Mutational analysis of a nanobody designed against aspartate 1-decarboxylase

The target was aspartate 1-decarboxylase: MRLKILRAKLHQATVTHAALNYHGSLTIDPELMAAVGLHPYEAVTVGNAATGLRGETYVIPGVPGQGQIELNGAMARLGTVGDRLIIMAFADLEPQELPGFKPRVVILDQHNRILEVIDSPPIERAWVDQTPLVDSLGLPSH

The starting nanobody, numbered sequentially along its chain, was: QVQLVESGGGLVQVGGSLRLSCVVSGSISDIFSMGWYRQAPGKRREMVADITDDGVAFYAGSVKGRFTISRDNAKKTSYLQMNNVKPEDTGVYYCRLISKKIYWGQGTQVTVSS

Computed backbone of the complex, before any changes:
């Protein structure tokens, strides 16, 4: 039995470009990919806080340091430049892999720079510690 | 207290090689990302390479094929192998890591001369 567990999240990612005439994908600055461990071609779920739309696509790396968050092809219907996104990847974990597991979550500023690294508790402590996690709307825990 | 200590910087001739090391000391666990950034005079600090704890490496286009990043998780150390260096590789090289927060080293100078 495997459980689908949040593995990585880029919170409040600002769309920097949207183009319908490209192959469907989500381009992400490699610095952001590395910060949460997103791999090229990894499947992600994307939510747009401005429109409420959700979609699934794969990630491709952009140019490091430019803060690229680009909606390509059909993904361009998900939002427009300036919209804030929640980008999530999930892992399929066996029960034996749960101990010590924690998601890698960063909150981005309006220029897609890392504003905060969220120190999530591991799964076995998430029930008791009640450490504030960044919620699905990206509201700060402070 | 966590400290990042860079070493291996210095003077290198064009086309030469250097190996930078970053050793993490102090009480730290769960080092997710280890990376190298550089800053040339008058320029912004830019990513050179980054490697995740599962071994996925990311490179700036300007260094791809010439530089190699690696890490030793047991020693809490990252390495940047710089081959075929060019004058534009001159700058201060900083180690960065992501754990429960972002940590930076103090930097090591690399100077490429003809």
């Amino acid at each position: 039995m495997r459980l689908k567990i949040l593995r990585a999240k880029l919170h409040q990612a600002t769309v920097t470009h949207a183009a319908l005439n490209y192959h469907g994908s989500l381009t992400i600055d490699p610095e952001l990919m590395a910060a949460v461990g997103l791999h090229p071609y990894e499947a992600v779920t994307v939510g747009n806080a401005a429109t409420g739309l959700r979609g699934e696509t794969y990630v491709i790396p952009g140019v490091p340091g430019q803060g690229q968050i680009e909606l390509n092809g059909a993904m361009a219907r998900l939002g427009t430049v300036g919209d804030r996104l929640i980008i999530m990847a999930f892992a399929d974990l066996e029960p034996q892999e749960l101990p010590g597991f924690k998601p890698r979550v960063v909150i981005l500023d309006q220029h897609n720079r890392i504003l905060e690294v969220i120190d999530s508790p591991p799964i076995e402590r998430a029930w008791v510690d009640q450490t504030p996690l960044v919620d699905s709307l990206g509201l700060p825990s402070h | 207290q966590v400290q990042l200590v860079e070493s291996g910087g210095g003077l290198v001739q064009v086309g030469g090689s250097l190996r930078l090391s970053c050793v993490v000391s102090g009480s730290i666990s769960d080092i997710f990302s280890m990376g190298w950034y550089r800053q040339a005079p008058g320029k912004r600090r830019e990513m050179v390479a980054d490697i995740t704890d599962d071994g996925v490496a990311f490179y700036a286009g300007s260094v791809k094929g010439r530089f190699t990043i690696s890490r030793d998780n047991a020693k809490k150390t990252s390495y940047l192998q710089m081959n075929n260096v060019k004058p534009e590789d001159t700058g201060v090289y900083y180690c960065r890591l992501i754990s429960k927060k972002i940590y930076w080293g103090q930097g090591t100078q690399v100077t490429v001369s003809s």

All structures and effects on binding described here were computed, and none was measured.

The first variant combined T52V and A57T in CDR2 and was a better predicted binder than the starting design. Binder residue 52 only grazed the target's A34 and G37 as either threonine or valine, and residue 57 made no lasting contact in either form. The contacts therefore did not explain the gain or assign it to one mutation. This variant became the template, the design on which further mutations were made.

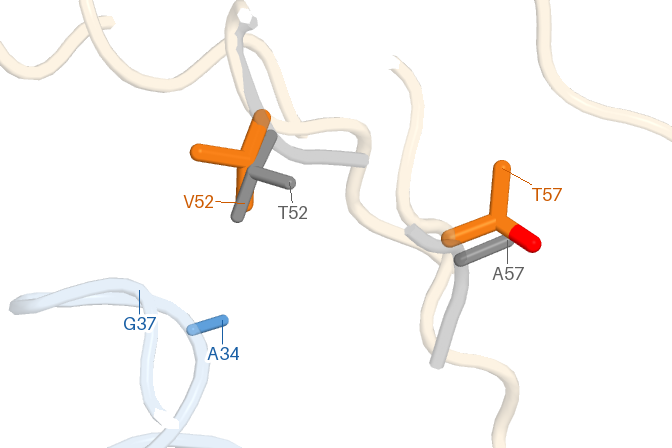
T52V and A57T near the target's A34 and G37, with old side chains in gray, new ones in orange and target residues in blue. Here and below, any dashes link polar atoms that lie close in one sampled model; the text goes by what most predictions agree on, which may be fewer bonds.

D30W in CDR1, together with F58L in CDR2, was strongly disfavored by the calculation. In the template, the binder's D30 formed salt bridges with the target's K102 and R104, while F58 lay against the target's helical M33 and A34. The variant could not be placed reliably on the target. Loss of the negative charge, loss of the aromatic ring or both may have been responsible.

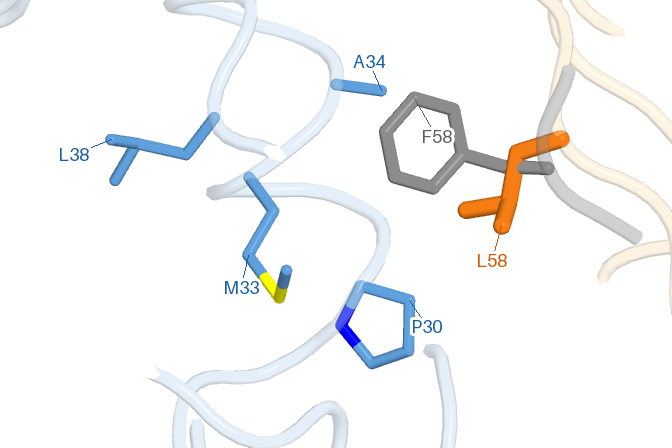
F58L with the target's P30, M33, A34 and L38.

F32D in CDR1 was expected to hurt binding severely. The phenylalanine had covered the target's A35, V36, G37 and R104, and with aspartate no dependable complex emerged. Despite the nearby arginine, this patch is largely nonpolar, and burying a carboxylate against it was probably costly.

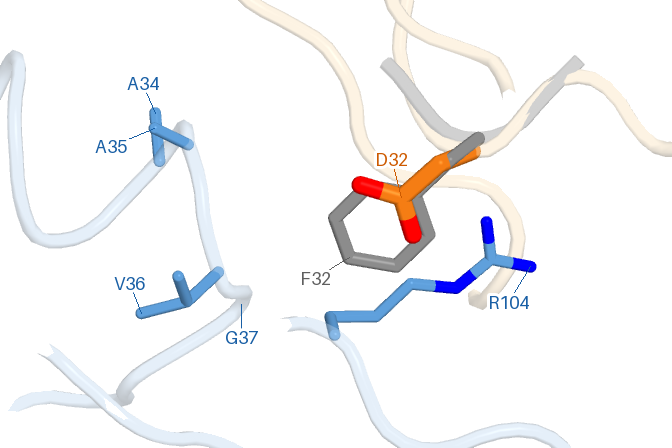
F32D laid onto the template's pose, with the target's A34, A35, V36, G37 and R104.

With D54P in CDR2, the nanobody was a far poorer predicted binder. D54 had made a hydrogen bond to H39 in a target loop, whereas the variant's position on the target was uncertain. Proline cannot make that side-chain bond and also restricts the backbone, so it may have both removed a contact and distorted CDR2.

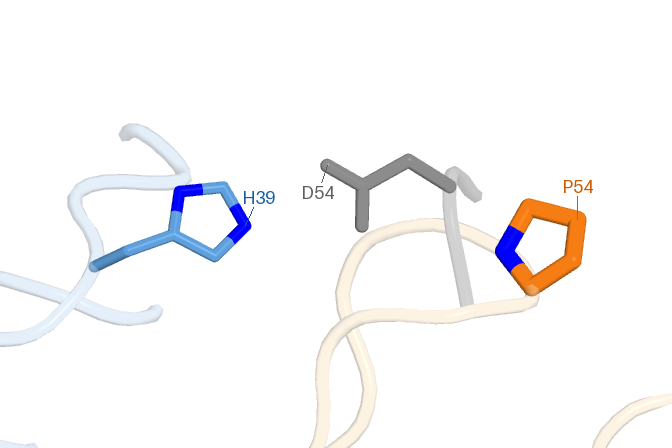
D54P with the target's H39.

Y59K, also in CDR2, left predicted binding essentially unchanged. Neither tyrosine nor lysine held a persistent contact with the target, consistent with a position outside the binding surface. The mutation was not kept.

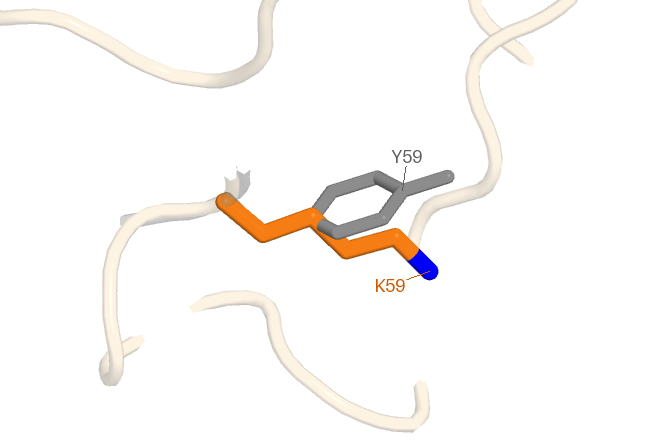
Y59K, with no target residue close enough to be drawn.

The calculation favored F32V. Valine retained the contacts with the target's V36 and R104 but gave up those with A35 and G37. Elsewhere, the binder's S33 gained a hydrogen bond to the backbone of target A34, and F58 gained contacts with target P30 and P40, although binder D30 lost its salt bridge to R104. A smaller side chain that was still nonpolar, unlike aspartate, may have let the neighboring residues settle more closely against the helix. F32V was added to the template.

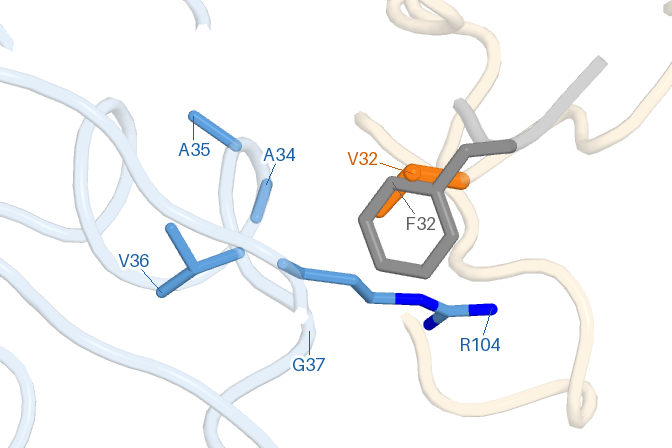
F32V with the target's A34, A35, V36, G37 and R104.

A variant carrying V32I and the CDR2 mutation D50Y was expected to be a much weaker binder. V32 had rested on the target's V36 and R104, and D50 on its A34, but the variant had no well-defined binding mode. Both side chains grew, tyrosine considerably, so crowding against the helix was plausible, though neither mutation was tested alone.

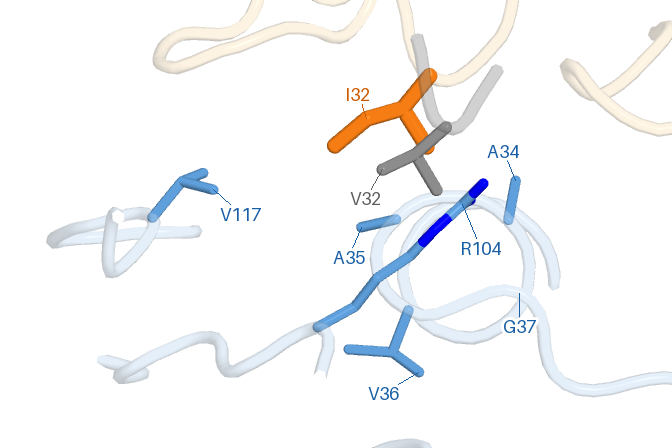
V32I with the target's A34, A35, V36, G37, R104 and V117.

Pairing D50Y with F58L also gave a far poorer predicted binder, again without a reliable placement. In the template, D50 and F58 both touched the target's A34, and F58 extended over its P30, M33 and P40. Tyrosine may have been too bulky at one position, or leucine too small to replace the ring at the other. Each had previously appeared only in another pair, so their effects remained inseparable.

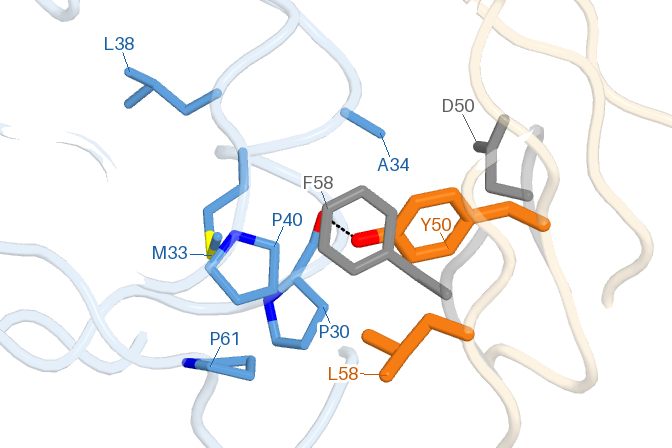
F58L and D50Y with the target's P30, M33, A34, L38, P40 and P61.

D50Q with R96Y in CDR3 was heavily disfavored by the calculation. R96 had donated a hydrogen bond to the backbone of the target's E31, close to where D50 met A34. No convincing complex was obtained. Tyrosine lacks arginine's charge and flexible reach, and glutamine is longer than aspartate, so either could have disturbed the fit along the helix.

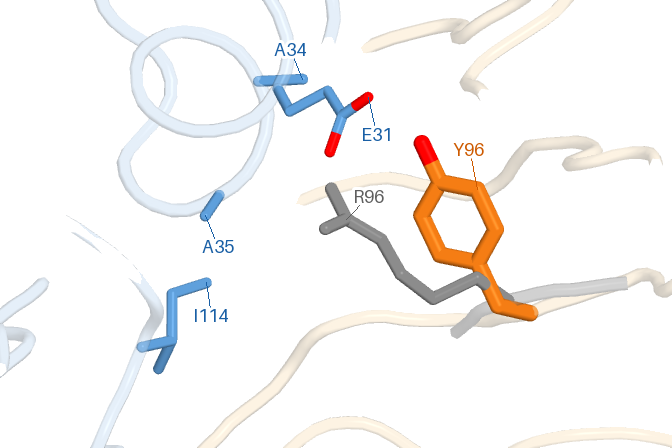
R96Y laid onto the template's pose, with the target's E31, A34, A35 and I114.

Introducing V32M and D54Q together was expected to hurt substantially. The variant's pose was too uncertain to show what became of the contacts of V32 with target V36 and R104, or of D54 with target H39. Glutamine can form hydrogen bonds, but its length and neutrality may have suited H39 less well. Methionine might also have fitted poorly, although size alone was an unlikely explanation, since phenylalanine had been accommodated there.

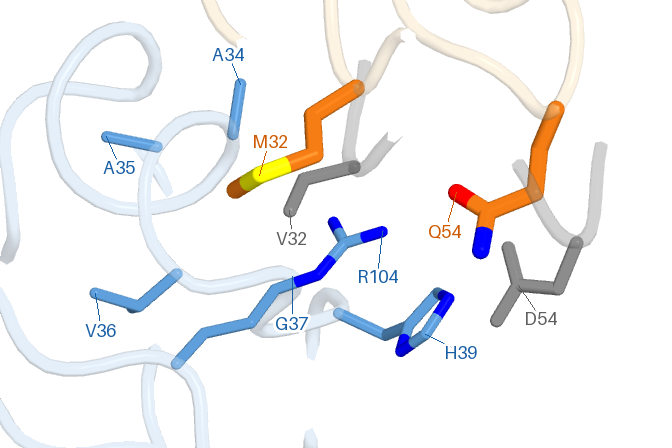
V32M and D54Q with the target's A34, A35, V36, G37, H39 and R104.

V56L in CDR2 and I102V in CDR3 produced a better predicted binder. Leucine kept valine's contact with the target's H39 and also reached its P40, while the shortened binder residue 102 stayed on target I114 but no longer touched V117. Broader nonpolar coverage of the H39–P40 loop was a plausible source of the gain, though the mutations were not separated. Both entered the template.

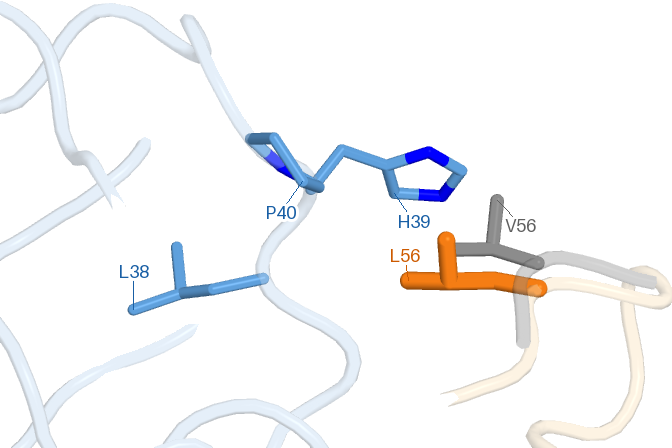
V56L with the target's L38, H39 and P40.

The combination of F58Y and the CDR3 mutation S99W was expected to bind much more weakly. Tyrosine preserved the contacts of F58, reached the target's P61 and made a hydrogen bond to the backbone of its L38. Tryptophan, like serine, only brushed target V117, and binder K100 gained a salt bridge with target D119. However, the binder lost the salt bridge from D30 to K102, the hydrogen bond from S33 to A34 and the contact of framework M47 with the target's P30. The added bulk may have shifted the nanobody, trading established interactions for less useful ones.

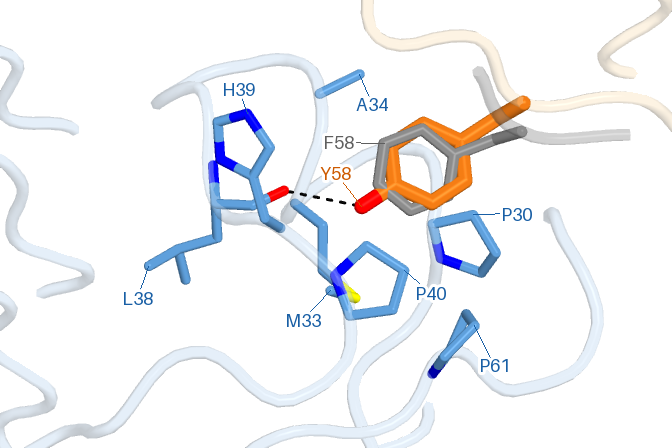
F58Y with the target's P30, M33, A34, L38, H39, P40 and P61.

Predicted binding fell sharply with D30S and S33G in CDR1, and no trustworthy pose remained. These mutations removed the charge that paired with the target's K102 and the hydroxyl available to the backbone of its A34. Either loss could have mattered, and glycine may additionally have loosened the loop.

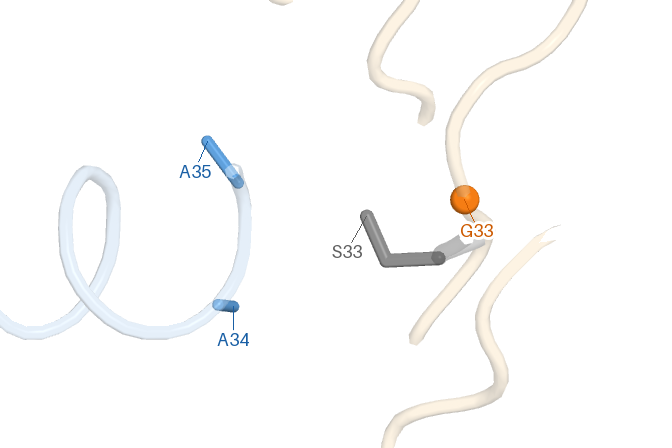
S33G with the target's A34 and A35.

D50V with Y59R was neither favored nor disfavored by the calculation. Valine sat on the target's A34 as aspartate had, and arginine made only marginal contact with target P64. Framework Y37 gained a hydrogen bond to the target's E31, while binder R96 lost its bond to that residue and M47 its contact with target P30. Position 50 thus appeared not to require a charge, provided the side chain stayed compact. The template was unchanged.

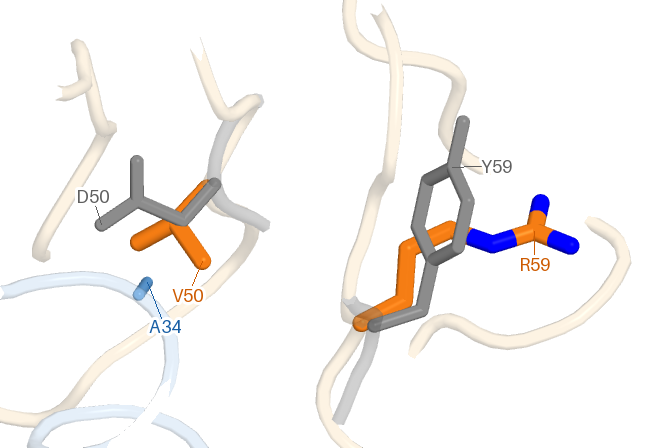
D50V and Y59R with the target's A34.

The CDR3 pair R96Y and K100Y made a much poorer predicted binder, with no reliably defined interface. R96 had bonded to the backbone of target E31, and K100 had lain against target D119. Removing two positive charges beside acidic target residues may have weakened electrostatic attraction, although the bulky rings could also have interfered.

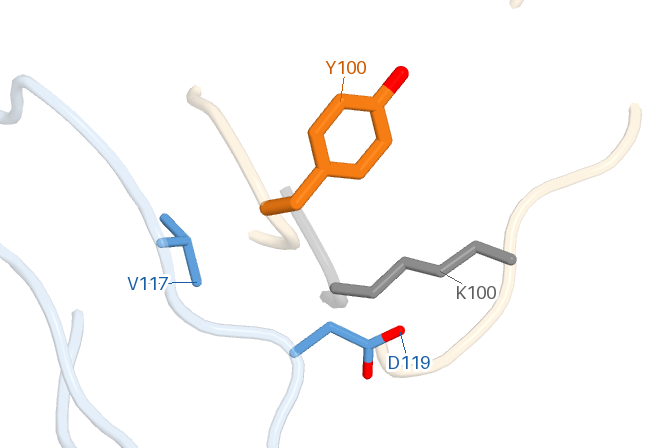
K100Y with the target's V117 and D119.

S33A combined with R96S was likewise expected to hurt greatly, and its binding mode was unresolved. In the template, S33 and R96 formed hydrogen bonds to the target's helical backbone at A34 and E31, respectively. Alanine has no hydroxyl and serine lacks arginine's reach, so both links were probably lost. Since the bond from R96 had disappeared without a net penalty in the D50V and Y59R variant, arginine's charge or shape may have mattered more than that bond.

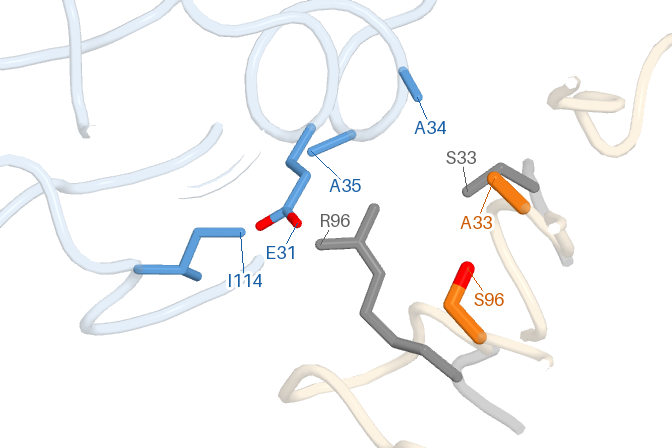
S33A and R96S with the target's E31, A34, A35 and I114.

The best design overall carried F32V, T52V, V56L, A57T and I102V. It had a confidently modelled interface and was expected to be a much stronger binder than the starting nanobody.

Its sequence was: QVQLVESGGGLVQVGGSLRLSCVVSGSISDIVSMGWYRQAPGKRREMVADIVDDGLTFYAGSVKGRFTISRDNAKKTSYLQMNNVKPEDTGVYYCRLISKKVYWGQGTQVTVSS

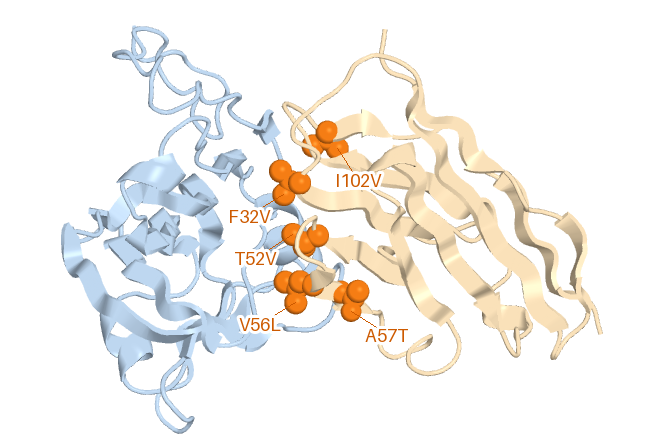
The final complex, with the target in pale blue, the binder in pale orange and side chains that differ from the start as orange spheres.

Overall, the predictions favored close nonpolar coverage of the target's helical stretch from P30 to V36 and the adjoining loop. On the binder, this meant valine at 32, phenylalanine at 58 and a compact residue at 50, with V52 and L56 each present in a favored pair. Framework Y37 and M47 and CDR3 residues I98 and V102 extended the contact surface. Around it, the favored design placed the binder's D30 against K102, D53 against R104, D54 against H39 and K100 beside D119, with S33 and R96 bonded to the helix backbone. Position 59 tolerated substitution.

The clearest mutations to avoid, according to the predictions, were aspartate at binder position 32 and proline at 54. Variants that enlarged residue 50 or replaced D30, S33, F58 or R96 were also strongly disfavored, although that evidence came entirely from paired mutations.